Scientist: The target is bacterial S-adenosylmethionine decarboxylase: MNTTPLTDIAPDIFRKRLLLEGYFSVEVSAETLLKYFSHITTELGLRTYGDPIVHETRGAGKNVNEGFDGFVPLIDSGIYISVWVNPKFLSTIIYTCGEFDSETAVNAVKDFFQISEFQAAIF

The starting design is a 68-residue minibinder: SPRLTKEEKARALTELFKLFLELKEEMAGVEGGEAVQREARFLFILSMGADTPEEFAGFARQMREAAQ

Folding the sequences together gives this model.
């Protein structure tokens, strides 16, 4: 099931997910992603439940696949980011069992990475 | 099945993320490997909503099966 809109089959369990993806203009390194996790959790008032992990992915001859993956566990879920460094594209998901301000989140991600073209969805 | 504590869930998610990274590296440059990487990433994202040991074990199993 890869194109069907989600329906809420468990309305008694709060879940909020923000997916944002777009083209960035800053230089991205492992340190950049660690700073992203610190920044976004502070801006949204989210509490982490473990240290972030960031990993550089080698492209194995396909430059489009070069980049980073990062994850930080939150109190009830986590924040994930994937970065493709050559096309300068990223995809990040903030998945929580707690409320956060969506507009603050979108603006914080856009400003942190200097994103020019993007899409965002809440579900 | 009993729900994991928040600490146990954080550890389980961290371990699944490490498995995803391992598979992603193994599939780099392999024919069809990009599809496996996408599936493993999708499974990891879904696992952030998991609450029980059985659910986390299931996600790990699905990731490994995708890479066979």
């Amino acid at each position: 099931m890869n194109t069907t809109p989600l329906t809420d089959i468990a309305p008694d369990i709060f879940r909020k997910r923000l997916l944002l993806e777009g083209y960035f203009s800053v230089e991205v390194s492992a340190e950049t992603l660690l700073k992203y996790f610190s920044h976004i959790t502070t801006e949204l008032g989210l509490r982490t439940y473990g240290d972030p992990i960031v990993h550089e992915t080698r492209g194995a001859g396909k430059n489009v696949n070069e980049g980073f993956d990062g994850f930080v566990p939150l109190i009830d879920s986590g924040i994930y980011i994937s970065v493709w460094v050559n096309p300068k594209f990223l995809s990040t998901i903030i998945y929580t069992c707690g409320e956060f301000d969506s507009e603050t989140a979108v603006n914080a991600v856009k400003d942190f990475f200097q994103i020019s073209e993007f899409q965002a969805a809440i579900f | 099945s009993p729900r994991l504590t928040k600490e146990e869930k954080a550890r389980a998610l961290t371990e699944l993320f490490k498995l995803f990274l391992e598979l992603k590296e193994e599939m780099a440059g392999v024919e069809g490997g990009e599809a496996v990487q996408r599936e493993a990433r999708f499974l990891f994202i879904l696992s952030m909503g998991a609450d029980t040991p059985e659910e986390f074990a299931g996600f790990a199993r699905q990731m490994r099966e995708a890479a066979q």

Where does it sit?

Colleague: Two binder helices cover target strands bearing I53, F71, Y80 and acidic D69, plus neighbouring loops. All structures and outcomes here are computed, not measured.

Scientist: Each design mutates the best binder so far, the baseline. What about E7->F and K24->S? E7 touches target Y49; K24 hydrogen-bonds to target T57 and salt-bridges D69.

Colleague: Predicted affinity is much lower, and no reliable pose emerges. Serine probably cannot replace lysine's reach and charge, though either mutation could be responsible.

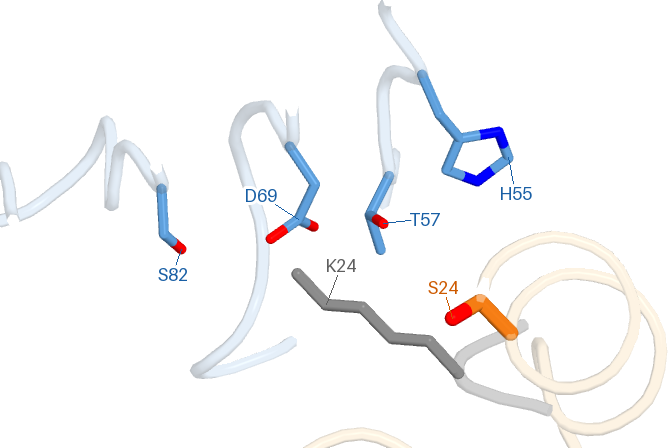
K24->S is shown near target T57 and D69, with old side chains gray, new ones orange and target residues blue. Here and below, any dashes link polar atoms that lie close in one sampled model; the description keeps to bonds found in a majority of the models.

Scientist: And A10->I, T14->Y and K24->G? A10 rests against target Y49 and P73, T14 grazes I53, F71 and P73, and K24 pairs with D69.

Colleague: Predicted affinity falls sharply, leaving the binder's placement uncertain. The larger residues may crowd the interface, while glycine removes a charge and could loosen the helix.

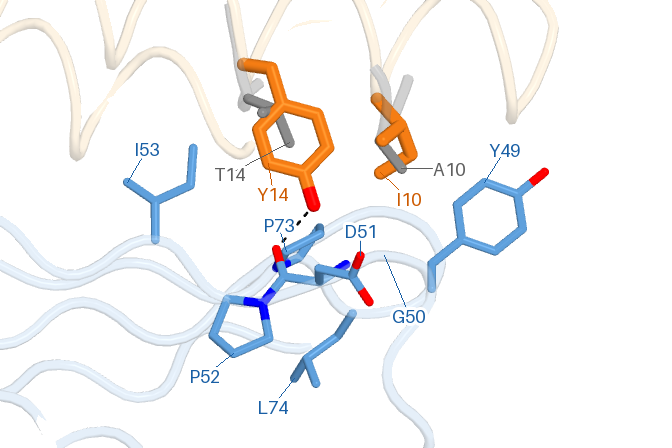
A10->I and T14->Y appear beside target Y49, I53 and P73.

Scientist: Suppose K24->H, at that salt bridge, accompanies R41->L, where arginine lies against target Y80 and W84?

Colleague: That gives far lower predicted affinity. Histidine finds no stable partner, and leucine keeps only target Y80. Both sites may need long, positive side chains.

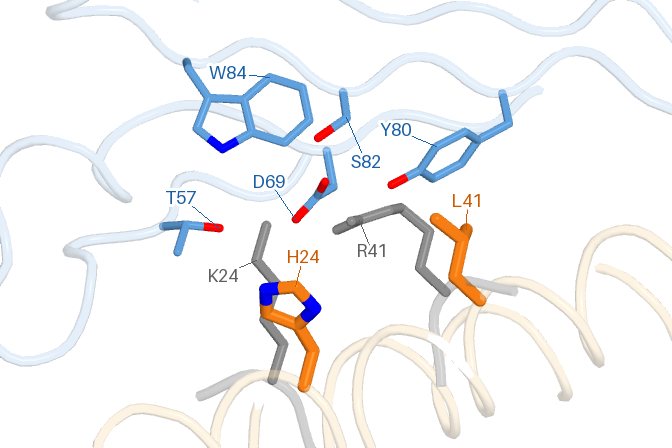
R41->L and K24->H appear with target T57, D69, Y80 and W84.

Scientist: How about K9->L and F17->L? K9 hydrogen-bonds to target D76's backbone; F17 spans target I53, D69, G70, F71 and Y80.

Colleague: Predicted affinity is much lower. L9 only brushes target D76, and L17 retains just I53 and F71. Leucine probably covers this broad patch less well than a ring.

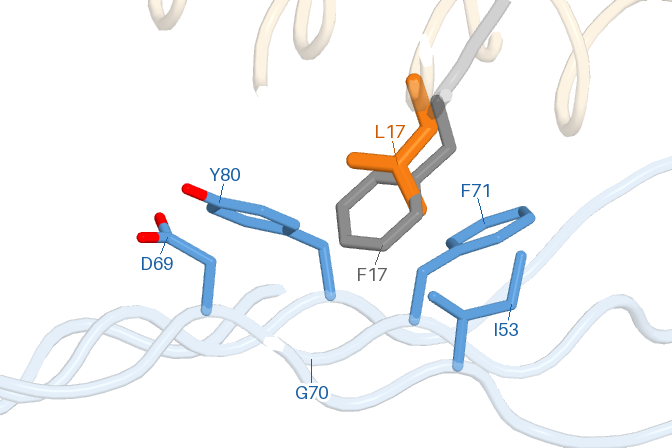
F17->L is shown against target I53, F71 and Y80.

Scientist: What of F20->K and F44->L? Both rings touch target Y80; F20 also meets target D69, and F44 target F71.

Colleague: A large drop in predicted affinity follows, with no dependable pose. Removing both rings plausibly dismantles the hydrophobic packing around target Y80.

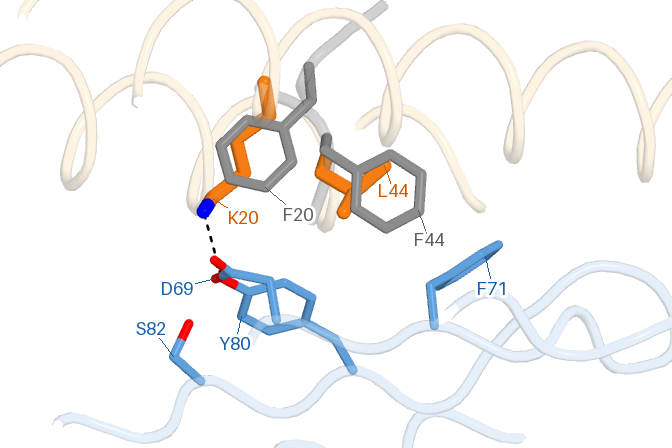
F20->K and F44->L appear near target D69, F71 and Y80.

Scientist: Take L13->F and A28->S. L13 contacts target F71 and S77, while A28 skims R58 and A60.

Colleague: Predicted affinity is lower. F13 adds target D76 and S28 remains peripheral, but binder K18 loses target I53, and binder E25 its hydrogen bond to H55. The added bulk may shift the helix.

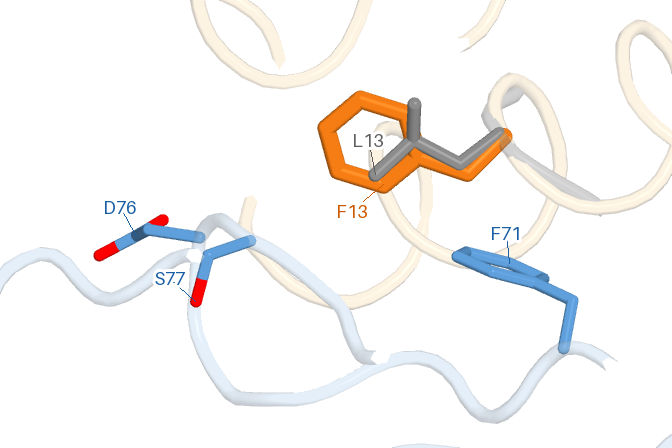
L13->F is drawn with target F71, D76 and S77.

Scientist: And E7->M, K9->Y and I45->T? On the target, E7 meets Y49, K9 meets D76, and I45 meets Y80 and I93.

Colleague: Predicted affinity ends up far lower. M7 keeps target Y49; Y9 touches target D76 and S77 without the hydrogen bond; T45 disengages. Losing that bond or isoleucine's hydrophobic packing could explain it.

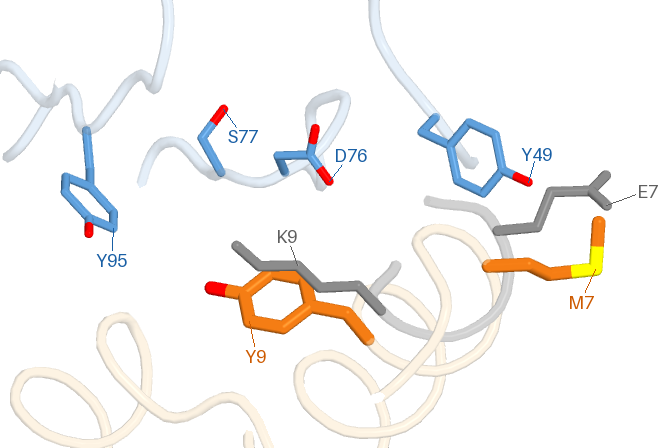
K9->Y and E7->M appear beside target Y49, D76 and S77.

Scientist: What happens with E25->R and A28->Y? E25 hydrogen-bonds to target H55; A28 lightly touches target R58 and A60.

Colleague: The pair lowers predicted affinity. Y28 reaches target T57 and N63 and hydrogen-bonds to E66, but R25 has no lasting contact. The gains apparently do not repay losing target H55.

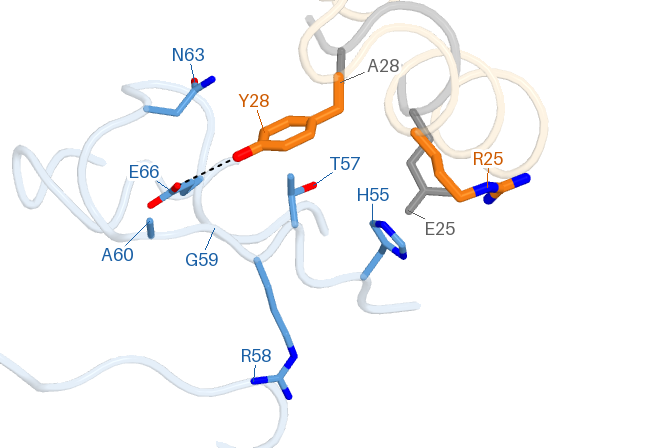
A28->Y and E25->R appear with target H55, T57, N63 and E66.

Scientist: And G29->V alone, where glycine grazes target A60?

Colleague: Predicted affinity is higher, making this the baseline. Valine still only grazes A60, so contacts don't explain it. Replacing flexible glycine may steady the helix end.

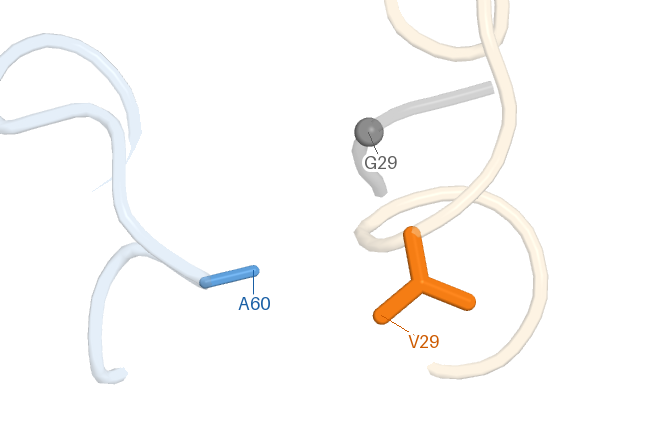
G29->V is shown near target A60.

Scientist: What about E26->R, L46->Q and M48->L? Only M48 consistently touches the target, at G78 and Y95.

Colleague: Predicted affinity rises, and all three join the baseline. L48 nestles against target F71 and Y95, with a backbone hydrogen bond to S77; R26 and Q46 stay unengaged. Leucine may fit better, but its contribution isn't isolated.

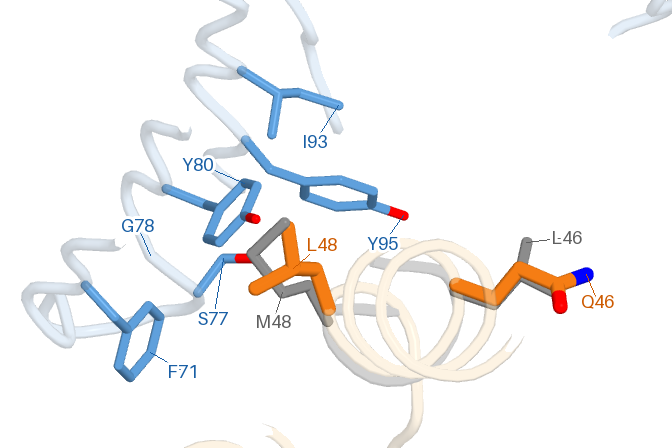
M48->L and L46->Q appear with target F71, S77 and Y95.

Scientist: Consider E7->I, L21->E and A28->V. E7 touches target Y49, L21 target H55, and A28 now makes a backbone hydrogen bond to target N65.

Colleague: Predicted affinity is far lower, without a trustworthy pose. Glutamate may be repelled by target D69, and the beta-branched replacements could strain the helix.

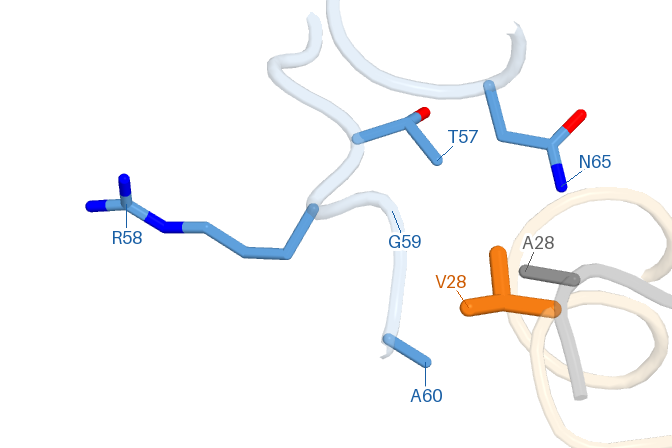
A28->V is drawn beside target T57, A60 and N65.

Scientist: And L48->F, replacing the leucine against target F71 and Y95?

Colleague: This alone makes predicted affinity much lower. The ring adds target Y80, but binder E25 and R41 lose hydrogen bonds to target T57 and S82, respectively. It is probably too bulky and displaces the binder.

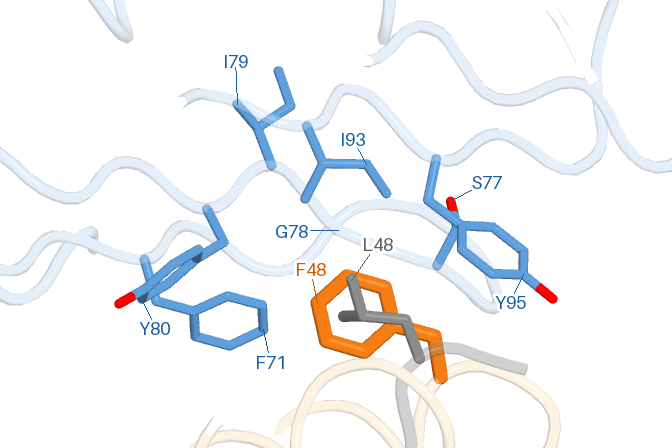
L48->F appears among target F71, Y80 and Y95.

Scientist: How do F17->N, K18->H and G49->Y fare? F17 covers the patch around target F71, K18 touches target I53, and G49 skims target Y95.

Colleague: Predicted affinity drops steeply, and the pose is unresolved. Small, polar asparagine seems poorly suited to that hydrophobic patch, though the other mutations may contribute.

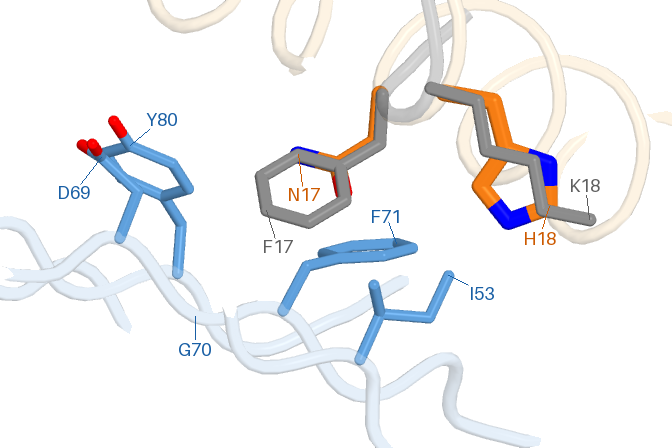
F17->N and K18->H appear against target I53, F71 and Y80.

Scientist: What about F42->R and D51->N, where neither original residue maintains target contact?

Colleague: Higher predicted affinity makes this the baseline. Neither replacement engages the target, and binder R41 loses its hydrogen bond to target S82, so contacts offer no explanation. Added positive charge might suit this acidic target.

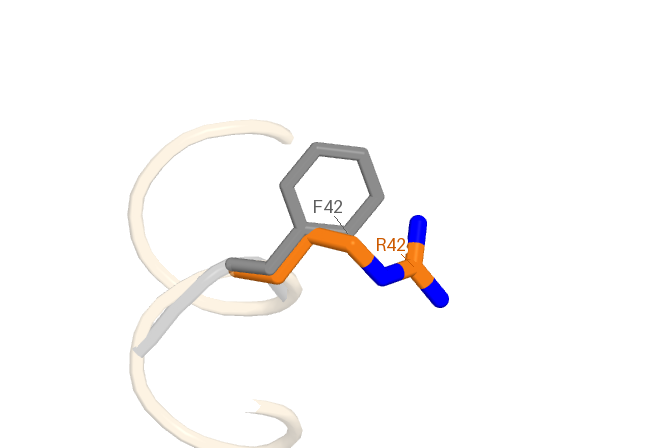
F42->R is shown with no target residue nearby.

Scientist: And E7->V with F20->H? E7 meets target Y49; F20 meets target D69 and Y80.

Colleague: Predicted affinity comes out much lower. V7 keeps its contact, but H20 loses target Y80, and binder R41 stops hydrogen-bonding to it. Histidine may be too small and polar here.

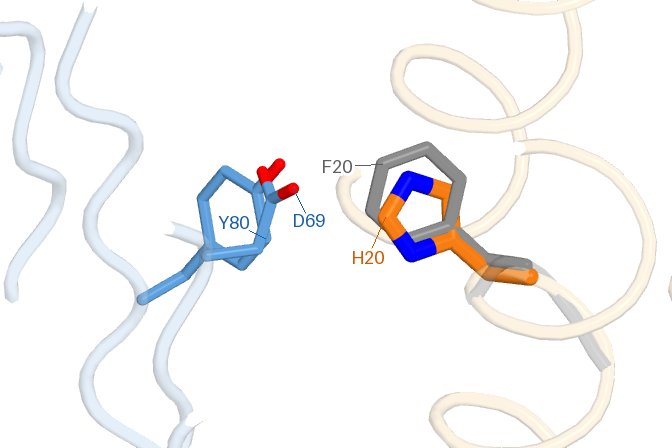
F20->H appears beside target D69 and Y80.

Scientist: What do P2->E, A57->D and G58->R do, at positions outside the interface?

Colleague: Predicted affinity is essentially unchanged, so the baseline stays. Binder E7 gains a hydrogen bond to target Y49, but the new residues remain unengaged, probably explaining the indifference.

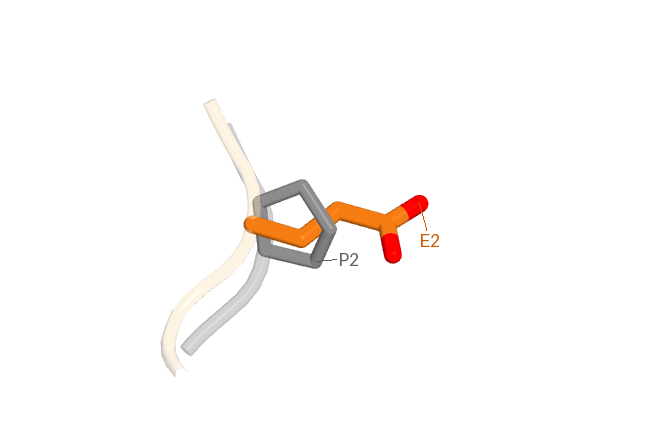
P2->E is shown without any nearby target residue.

Scientist: And F17->G, F20->H and V29->I? Both rings contact target D69 and Y80, F17 also covers I53, G70 and F71, and V29 grazes target A60.

Colleague: Predicted affinity is far lower. I29 settles against target A60 and H20 keeps Y80, but G17 scarcely reaches F71. Removing that central ring probably leaves a cavity.

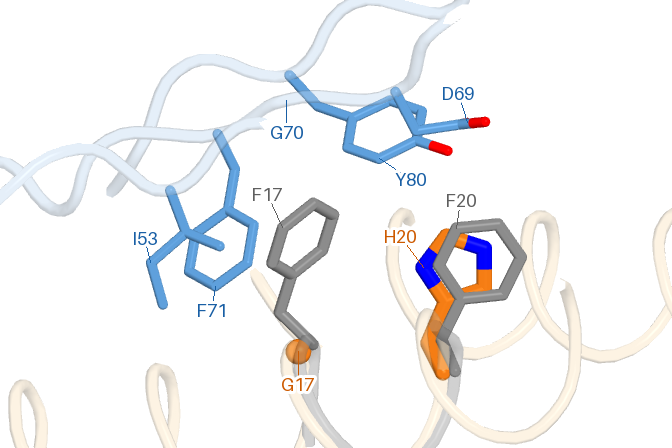
F17->G and F20->H appear with target I53, D69, F71 and Y80.

Scientist: What about R41->K? Arginine now salt-bridges target D69, hydrogen-bonds to Y80 and lies against Y80 and W84.

Colleague: Predicted affinity is lower. Lysine touches target Y80 and hydrogen-bonds to S82, but loses D69 and W84. Charge alone seems insufficient without arginine's broad, flat tip.

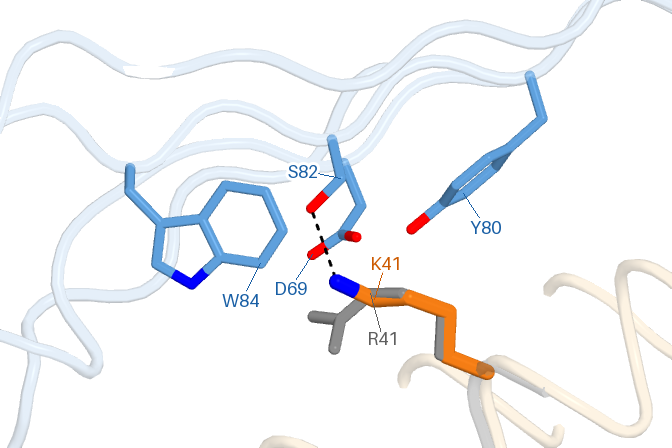
R41->K is drawn with target D69, Y80, S82 and W84.

Scientist: Which design is best overall?

Colleague: The one carrying E26->R, G29->V, F42->R, L46->Q, M48->L and D51->N, with much higher predicted affinity than the start: SPRLTKEEKARALTELFKLFLELKERMAVVEGGEAVQREARRLFIQSLGANTPEEFAGFARQMREAAQ

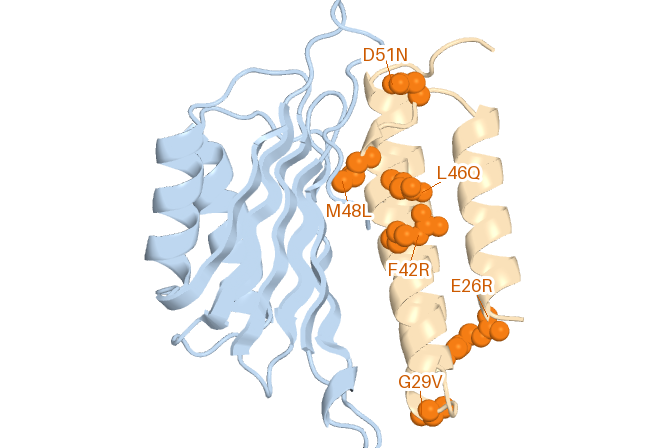
The final complex shows the target pale blue, the binder pale orange and mutated side chains as orange spheres.

Scientist: So what does this target want from a binder?

Colleague: The predictions favor phenylalanines at binder positions 17, 20 and 44, covering the surface around target F71 and Y80, flanked by aliphatic L13, L21, I45 and L48. Around that core, they favor binder K24 and R41 pairing with target D69, K9 hydrogen-bonding to target D76's backbone, and E25 to target H55 and T57. Beyond the main contacts, they prefer valine over glycine at binder position 29, and R42 together with N51.

They argue against shrinking the core rings or removing those polar anchors, although that evidence comes mostly from combined mutations. The clearest cautions come from single changes: avoid enlarging binder L48 to phenylalanine, or treating lysine as equivalent to R41.